The target is the sulfur relay protein TusB from Gammaproteobacteria: MSTLHIVNKPRQAMELCIRAVASGDTVLLIEDAVYELMSSAQRLNVLPGGCSVCVMDMDAKARGVEVSAPFEVIDYNRFVSLCVDDDKILSWF

The starting binder was a nanobody of 115 residues: QLQLVESGGGLVQAGGSMRLSCAASRNIDNYVVGWHRQAPGKQRELVAKIALDLRSYADSVKGRFTISRDNTKNTVYLQMNSLKVEDTAVYYCAAWNLLTLLEYWGQGTQVTVSS

The two are predicted to dock like this:
Amino acid sequence: MSTLHIVNKPRQAMELCIRAVASGDTVLLIEDAVYELMSSAQRLNVLPGGCSVCVMDMDAKARGVEVSAPFEVIDYNRFVSLCVDDDKILSWF
Amino acid sequence: QLQLVESGGGLVQAGGSMRLSCAASRNIDNYVVGWHRQAPGKQRELVAKIALDLRSYADSVKGRFTISRDNTKNTVYLQMNSLKVEDTAVYYCAAWNLLTLLEYWGQGTQVTVSS
Repeated sequence: MSTLHIVNKPRQAMELCIRAVASGDTVLLIEDAVYELMSSAQRLNVLPGGCSVCVMDMDAKARGVEVSAPFEVIDYNRFVSLCVDDDKILSWF
Repeated sequence: QLQLVESGGGLVQAGGSMRLSCAASRNIDNYVVGWHRQAPGKQRELVAKIALDLRSYADSVKGRFTISRDNTKNTVYLQMNSLKVEDTAVYYCAAWNLLTLLEYWGQGTQVTVSS
């Protein structure tokens, strides 16, 4: 069983999300949550091994946030694919 | 708000087939629609999902179940073939709005597979 975690705000929403992430899950940063990648993505360092972090391309570009490894930039088609492929979707807004 | 109504459940012998329908109250193009099931004493589990032309299935039903949709009727179908006793459950239709991420559930339809 895998979960897609969607986070749209940094700091508190991201912290709550982090407590729920398990190995094999995917974290997707949208809207202002893309700012979590700044300052060397410090808050994300505690995520369990075997999980993925994805970033919505249009939100990162709109905010001037550069995305580098190990984080994956995704488009809308990839987003829909994640929503279909994961067993559960949780929103942290 | 989206309303989902399941139909097509009932009693079927092992090895048989059944088709479930999930009628939506409006167009479902912007939704991920899925079938879940809950057997007595077990947790609800995902069976299949569909969005646009993308489909996914739980390993336990691959090759036996097919999810499809008819957009002219706002309806999603679950064709269940080669049914087994362990497929016995209440089957729920669920939908997630791809833009708002709000979740909607139907009331469920019972499927009973007898040996």

The site on TusB combined a helical face, carrying Tyr76, Phe79, Val80, Ser81, Cys83 and Val84, with the strand residues Ile6, Ile89 and Ser91 and the nearby Phe93. The nanobody's CDR2 loop met the helix through Lys49, Leu54 and Ser56, while CDR3 supplied Leu98 and Leu101. Residues are numbered sequentially along each chain, not by an antibody scheme.

All structures and binding outcomes here were computed by a prediction model, not measured. Each mutant was made from the best design so far, called the template.

## Mutant 1: Trp96Phe

The first edit was Trp96Phe in CDR3, where the tryptophan had only grazed the target's Ile89. The predicted outcome was a large improvement in binding, and this mutant became the template.

Phe96 packed against target Ile6, Cys83 and Ile89. Elsewhere, binder Val32 reached target Cys83 and Val84, and binder Leu101 gained a backbone hydrogen bond to target Ser91. The smaller ring probably fitted this hydrophobic patch better, letting its neighbours settle in.

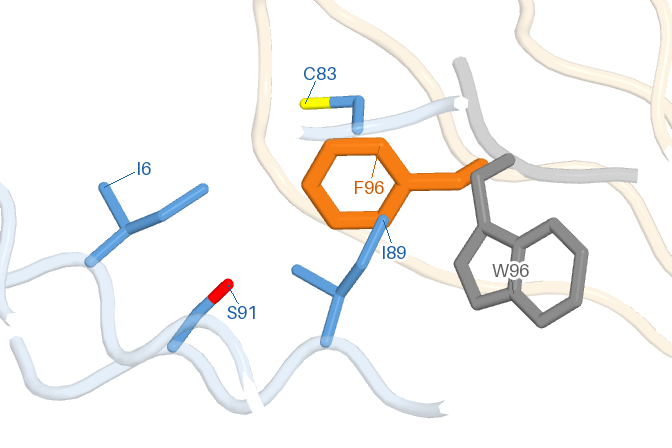
Trp96Phe, with the old side chain in gray, the new one in orange, and target Ile6, Cys83, Ile89 and Ser91 in blue. Only one of the repeated predictions is pictured each time, with dashes for its possible hydrogen bonds; the text counts only contacts that most of the models share.

## Mutant 2: Ala51Gly

Ala51Gly removed a CDR2 methyl group at the fringe of target Val80 and Val84. This mutant showed enhanced binding in the model, and the edit was carried forward.

Gly51 made just as little contact, so the contacts don't explain the gain. Glycine may have given the loop more room or backbone freedom.

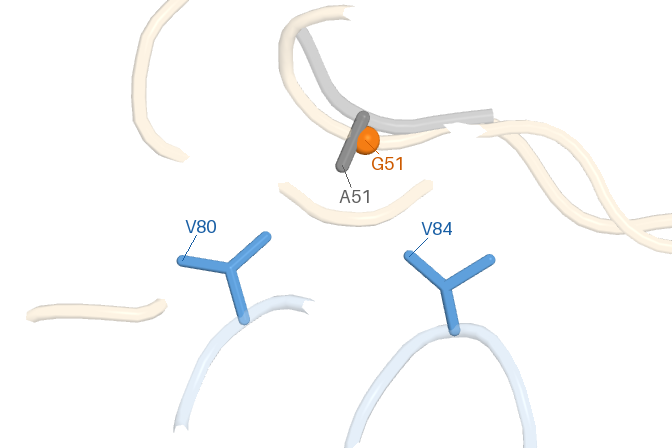
Ala51Gly beside target Val80 and Val84.

## Mutant 3: Val32Trp, Phe96Val, Leu101Val

Val32Trp enlarged a CDR1 residue lying against target Cys83 and Val84. Phe96Val removed the ring from target Ile6, Cys83 and Ile89, and Leu101Val shortened a side chain on target Ile6 and Phe93. With these edits, predicted binding weakened sharply.

The model could not place the binder reliably. Crowding at one spot and lost packing at the others are plausible, but no single edit can be blamed.

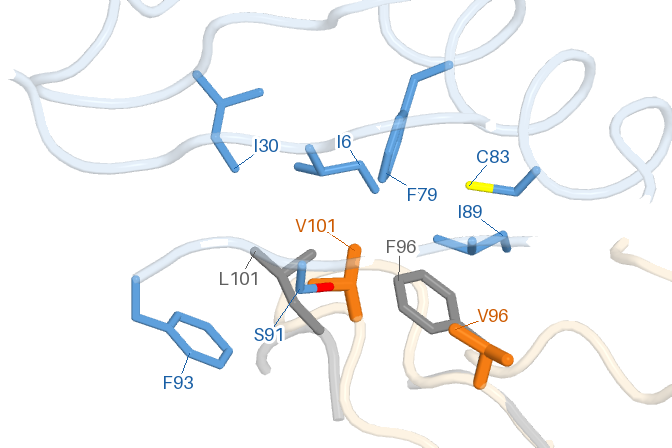
Leu101Val and Phe96Val, laid onto the template's pose, with target Ile6, Cys83, Ile89 and Phe93.

## Mutant 4: Leu98Ile

The binder's Leu98 rested on Phe79, Val80 and Cys83 of the target helix. With Leu98Ile, the binder was predicted to hold the target much less firmly.

Ile98 touched target Tyr76 and Phe79 instead. Binder Ser56 lost its packing against target Val84, binder Leu102 left target Phe93, and the hydrogen bond to target Ser91 disappeared. Branching closer to the backbone apparently unsettled the wider interface, although size and hydrophobicity hardly changed.

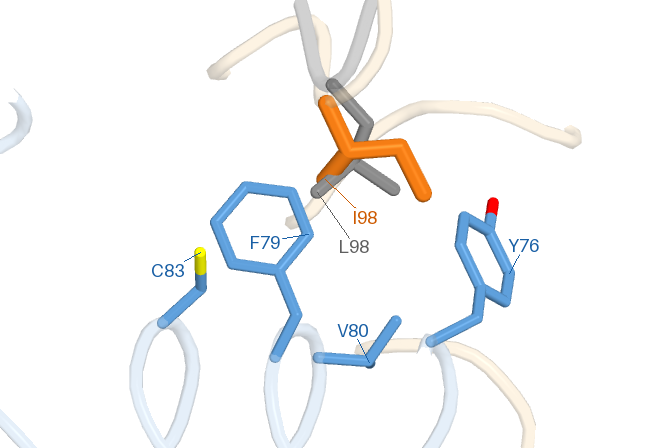
Leu98Ile with target Tyr76, Phe79, Val80 and Cys83.

## Mutant 5: Ile50Ser, Phe96Tyr, Leu102Asp

Ile50Ser changed a CDR2 residue that skimmed target Val84, Phe96Tyr added a hydroxyl to the ring on target Ile6, Cys83 and Ile89, and Leu102Asp put a charge where leucine had met target Phe93. The computed outcome was a steep decline.

Ser50 stayed marginal, Tyr96 lost target Ile6, and Asp102 made no lasting contact. Binder Val32 lost target Cys83, while binder Leu101 lost target Ile6 and Ser91. Together, the polar groups probably suited this greasy surface poorly.

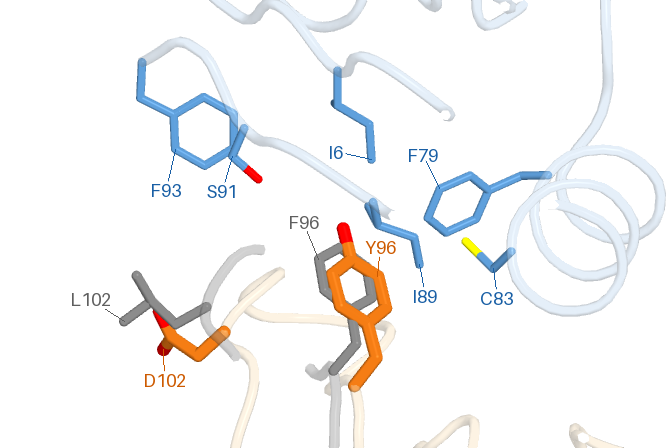
Phe96Tyr and Leu102Asp with target Ile6, Cys83, Ile89 and Phe93.

## Mutant 6: Leu54Ile, Thr100Ser, Leu101Val

Leu54Ile altered the residue covering target Val80, Ser81 and Val84. Thr100Ser trimmed one that brushed target Phe93, and Leu101Val trimmed its neighbour on target Ile6 and Phe93. The mutant's predicted binding was greatly diminished.

Ile54 missed target Val80, and Val101 kept its packing but not its hydrogen bond. Binder Leu98 gained target Tyr76, while binder Leu102 left target Phe93. Individually conservative edits seem to have added up to a poorer shape.

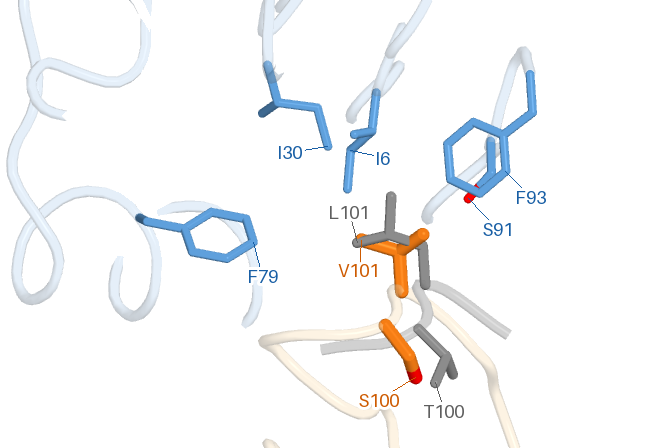
Leu101Val and Thr100Ser with target Ile6, Ser91 and Phe93.

## Mutant 7: Ile50Glu, Gly51Asn, Leu101Asn

Ile50Glu and Gly51Asn changed residues at the edge of target Val84, and Leu101Asn replaced the leucine on target Ile6 and Phe93. With this combination, modelled binding weakened greatly.

No dependable pose emerged. Burying polar groups without partners is costly, which may be the reason, though the edits' effects can't be separated.

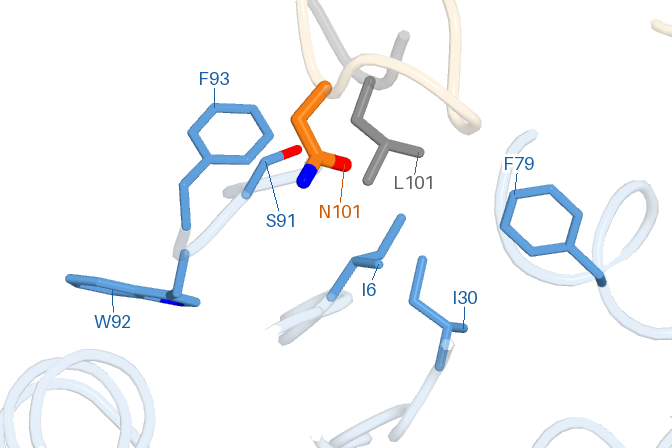
Leu101Asn, laid onto the template's pose, with target Ile6, Ser91 and Phe93.

## Mutant 8: Gly51Val

The binder's Gly51 was scarcely in contact with target Val80 and Val84. With Gly51Val, the binder was expected to hold the target less firmly.

Val51 did pack against both valines, but binder Leu52 and Leu54 lost target Val80, and binder Val32 lost target Val84. The new side chain likely acted as a wedge, making its own contacts at its neighbours' expense.

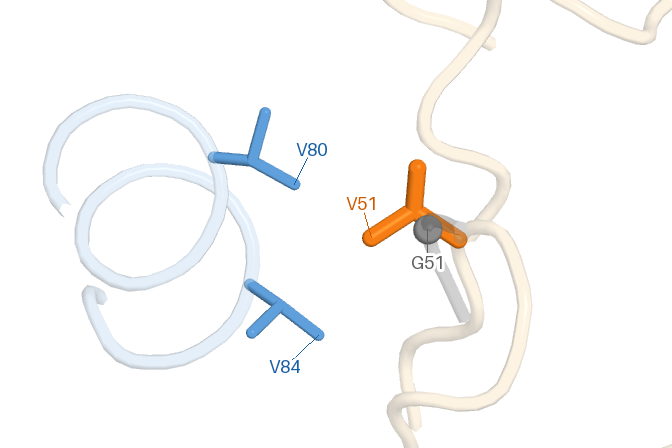
Gly51Val beside target Val80 and Val84.

## Mutant 9: Leu54Phe, Ser56Lys, Leu101Val

Leu54Phe enlarged the residue on target Val80, Ser81 and Val84. Ser56Lys replaced a serine that touched target Val84 and hydrogen-bonded to its backbone, and Leu101Val shortened the contact with target Ile6 and Phe93. The result was a large decline in predicted binding.

Phe54 added target Asn77, and Val101 kept the leucine's partners. Lys56 moved its hydrogen bond to the backbone of target Asp85 and formed a salt bridge with target Asp87. These richer contacts don't account for the decline, a reminder that more interactions need not mean a better design.

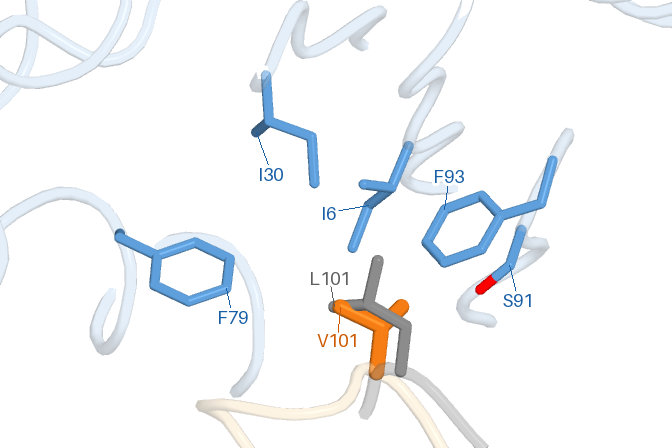
Leu101Val with target Ile6, Ser91 and Phe93.

## Mutant 10: Phe96Ile

Phe96Ile swapped the ring on target Ile6, Cys83 and Ile89 for a branched aliphatic chain. This mutant's binding was strongly diminished in the model.

Ile96 reached only target Ile89. Binder Leu101 lost its bond to target Ser91, and binder Leu102 came off target Phe93. Isoleucine was probably too short to span the patch and support the rest of CDR3.

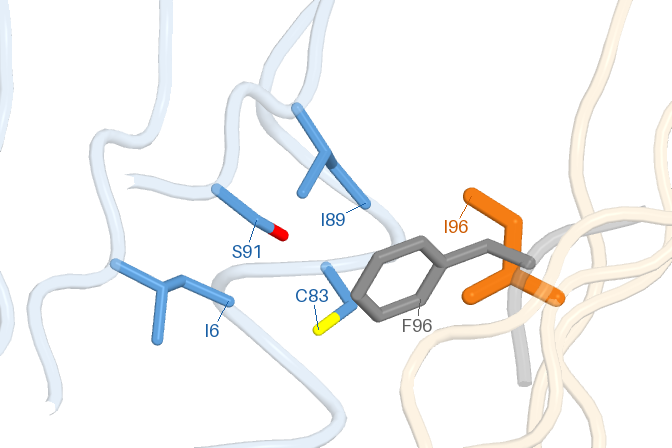
Phe96Ile with target Ile6, Cys83, Ile89 and Ser91.

## Mutant 11: Leu54Gln

The binder's Leu54 lay across target Val80, Ser81 and Val84. With Leu54Gln, predicted binding held about steady, and the template kept its leucine.

Gln54 still packed against both valines, and it hydrogen-bonded to target Ser81 and the backbone of target Asn77. Those bonds may have just repaid the cost of taking the amide out of water.

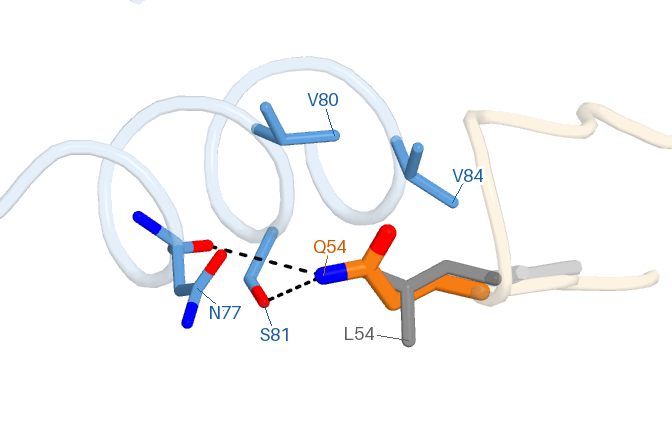
Leu54Gln with target Asn77, Val80, Ser81 and Val84.

## Mutant 12: Leu54Trp

Leu54Trp replaced the same leucine, on target Val80, Ser81 and Val84, with the largest side chain. The binder was predicted to hold the target far less firmly.

The complex was too uncertain for contacts to be read. A rigid indole may not fit against the helix where slimmer leucine and glutamine did.

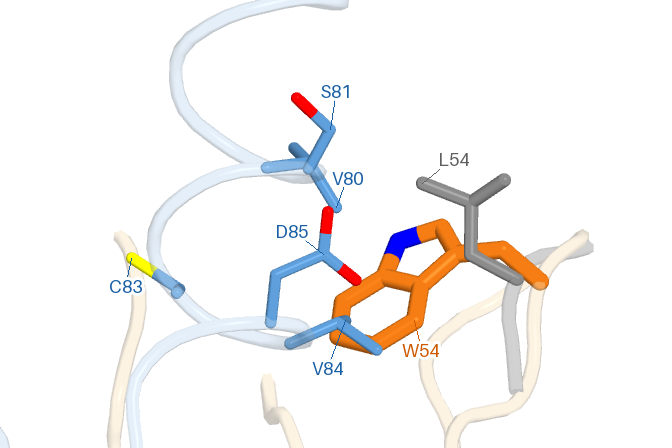
Leu54Trp, laid onto the template's pose, with target Val80, Ser81 and Val84.

## Mutant 13: Gly51Ser, Leu101Ile, Leu102Val

Gly51Ser added a side chain near target Val80 and Val84. Leu101Ile and Leu102Val reshaped the leucines on target Phe93, the first of which also touched target Ile6. The outcome for modelled binding was a decline.

Ile101 added target Phe79, but Val102 had no stable contact. Ser51 remained peripheral, while binder Leu52 and Leu54 lost target Val80. That echoed Gly51Val and suggests crowding in CDR2, though the CDR3 edits could also have contributed.

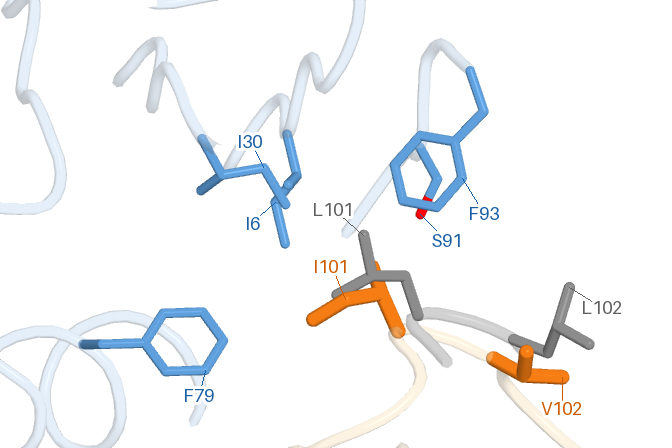
Leu101Ile and Leu102Val with target Ile6, Phe79 and Phe93.

## Mutant 14: Phe96Tyr

Phe96Tyr now came alone, on the ring that contacted target Ile6, Cys83 and Ile89. The mutant showed greatly diminished predicted binding.

Tyr96 lost target Ile6, and the links from binder Leu101 to target Ser91 and from binder Leu102 to target Phe93 went too. The patch seems to have had neither room nor a partner for a hydroxyl. This edit alone could have sufficed for the setback in mutant 5.

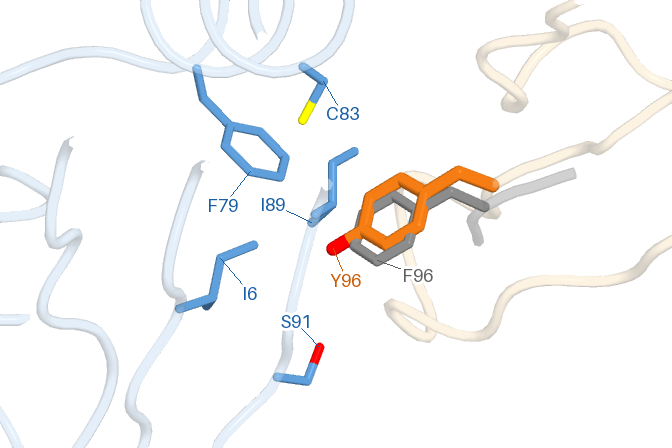
Phe96Tyr with target Ile6, Phe79, Cys83 and Ile89.

## Mutant 15: Leu98Phe

The binder's Leu98 sat against target Phe79, Val80 and Cys83. With Leu98Phe, computed binding weakened.

Phe98 gave up target Cys83 for packing and a backbone hydrogen bond with target Tyr76, which binder Leu99 also reached. Binder Leu101 lost target Ser91 and Phe93, and binder Leu54 lost target Val80. The ring may have drawn CDR3 along the helix and away from the strand.

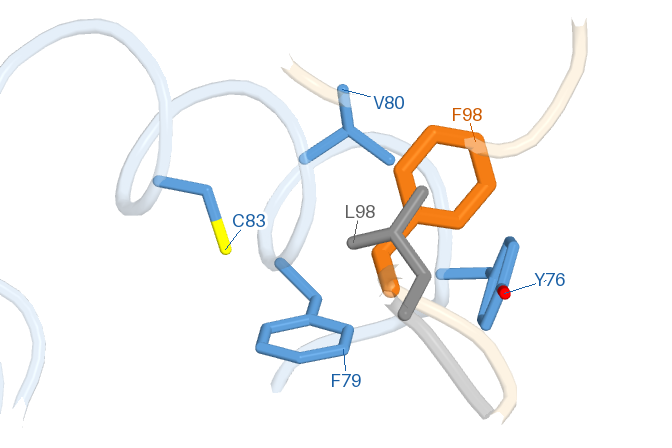
Leu98Phe with target Tyr76, Phe79, Val80 and Cys83.

## Mutant 16: Leu54Asp

Leu54Asp put a short, charged side chain where leucine had covered target Val80, Ser81 and Val84. In the model, the binder held the target less firmly.

Asp54 hydrogen-bonded to target Ser81 and kept Val84, but missed Val80. Since glutamine had bonded to the same serine without a penalty, the likely costs were shorter reach and a charge beside hydrophobic residues.

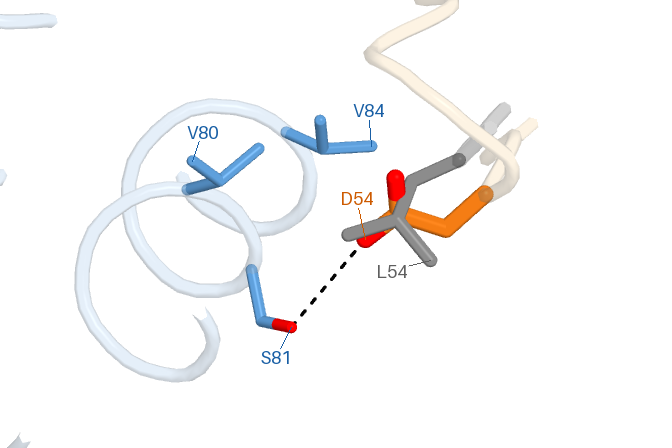
Leu54Asp with target Val80, Ser81 and Val84.

## Mutant 17: Phe96Leu

Phe96Leu placed a smaller hydrophobic residue where the ring had bridged target Ile6, Cys83 and Ile89. The predicted outcome was a large decline.

Leu96 fell short of target Ile6. Binder Leu101 gained target Phe79 but lost its bond to target Ser91, and binder Leu102 left target Phe93. Only phenylalanine had been seen to reach target Ile6 from this position, suggesting that its exact shape mattered.

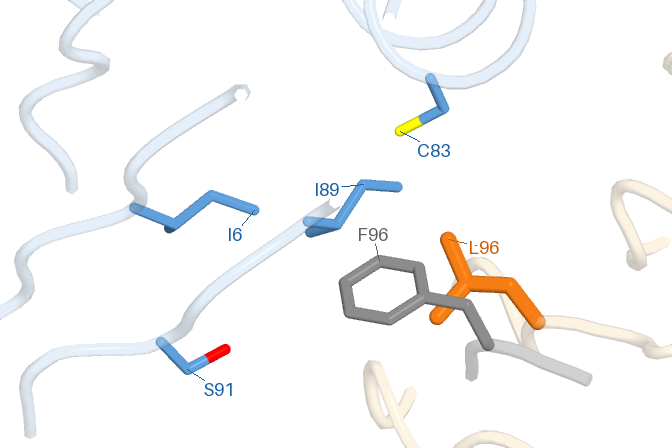
Phe96Leu with target Ile6, Cys83, Ile89 and Ser91.

## Mutant 18: Leu52Gly, Arg55Ile, Leu99Arg

Leu52Gly removed a CDR2 side chain resting on target Val80, Arg55Ile replaced one that grazed target Val84, and Leu99Arg changed a CDR3 residue with no consistent target contact. This mutant's predicted binding was enhanced, and it became the template.

Neither Gly52 nor Arg99 made lasting contact, and Ile55 stayed marginal, so the contacts leave the gain unexplained. A more relaxed CDR2, or a charge in place of an exposed leucine, might have helped, but no edit was tested alone.

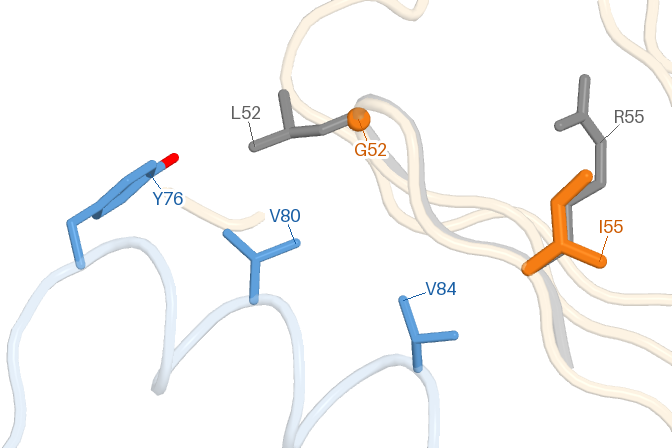
Leu52Gly and Arg55Ile with target Tyr76, Val80 and Val84.

## Mutant 19: Gly51Ala, Ile55Arg, Leu98Met

Gly51Ala and Ile55Arg restored starting residues at the margin of target Val84, while Leu98Met changed the leucine on target Phe79, Val80 and Cys83. With these edits, predicted binding weakened.

The restored residues still made little contact. Met98 kept the leucine's partners and added target Tyr76, and binder Leu101 gained packing with target Ser91, but binder Leu102 lost target Phe93. Undoing the helpful glycine probably contributed, although the other edits may share the blame.

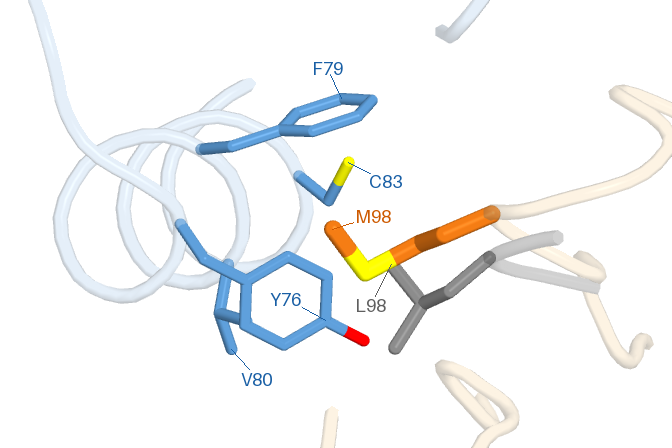
Leu98Met with target Tyr76, Phe79, Val80 and Cys83.

## The best design

Mutant 18 was the best overall, carrying Ala51Gly, Leu52Gly, Arg55Ile, Trp96Phe and Leu99Arg. It was predicted to bind far better than the start, with a confidently modelled interface.

Its sequence was: QLQLVESGGGLVQAGGSMRLSCAASRNIDNYVVGWHRQAPGKQRELVAKIGGDLISYADSVKGRFTISRDNTKNTVYLQMNSLKVEDTAVYYCAAFNLRTLLEYWGQGTQVTVSS

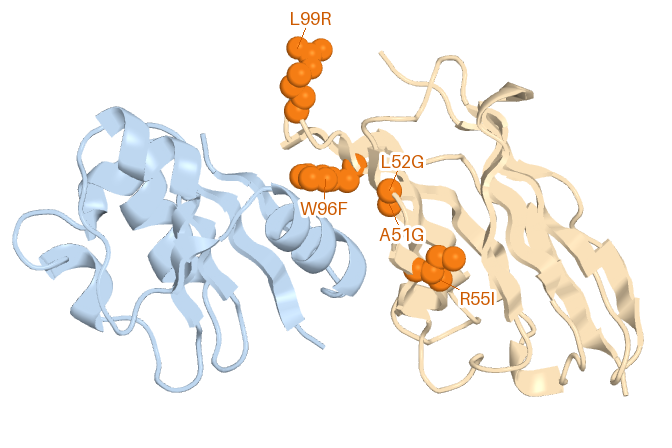
The final complex, with the target in pale blue, the binder in pale orange and side chains that differ from the start as orange spheres.

## What TusB wants from a binder

The predictions favor a hydrophobic CDR3 of precise shape. Binder position 96 needs phenylalanine to span target Ile6, Cys83 and Ile89; tryptophan, tyrosine, leucine and isoleucine all fared much worse. Position 98 prefers leucine on target Phe79, Val80 and Cys83, and reaching toward target Tyr76 never came with a gain. Binder Leu101 and Leu102 cover target Phe93, with Leu101 also touching target Ile6 and bonding through its backbone to target Ser91. Both look worth keeping, though neither was edited alone.

Along the helix, the favored design keeps binder Val32 against target Cys83 and Val84. It also keeps hydrogen bonds from binder Lys49 to the backbone of target Cys83 and Asp86, and from binder Ser56 to that of target Val84, although Lys49 was never varied. Binder position 51 does best as glycine, and position 54 accepts leucine or glutamine, either of which covers target Val80 and Val84.

The predictions argue against added bulk at binder position 51, tryptophan or aspartate at 54, and treating leucine and isoleucine as interchangeable at 98. Above all, they discourage gaining a local contact at the cost of the packing around it.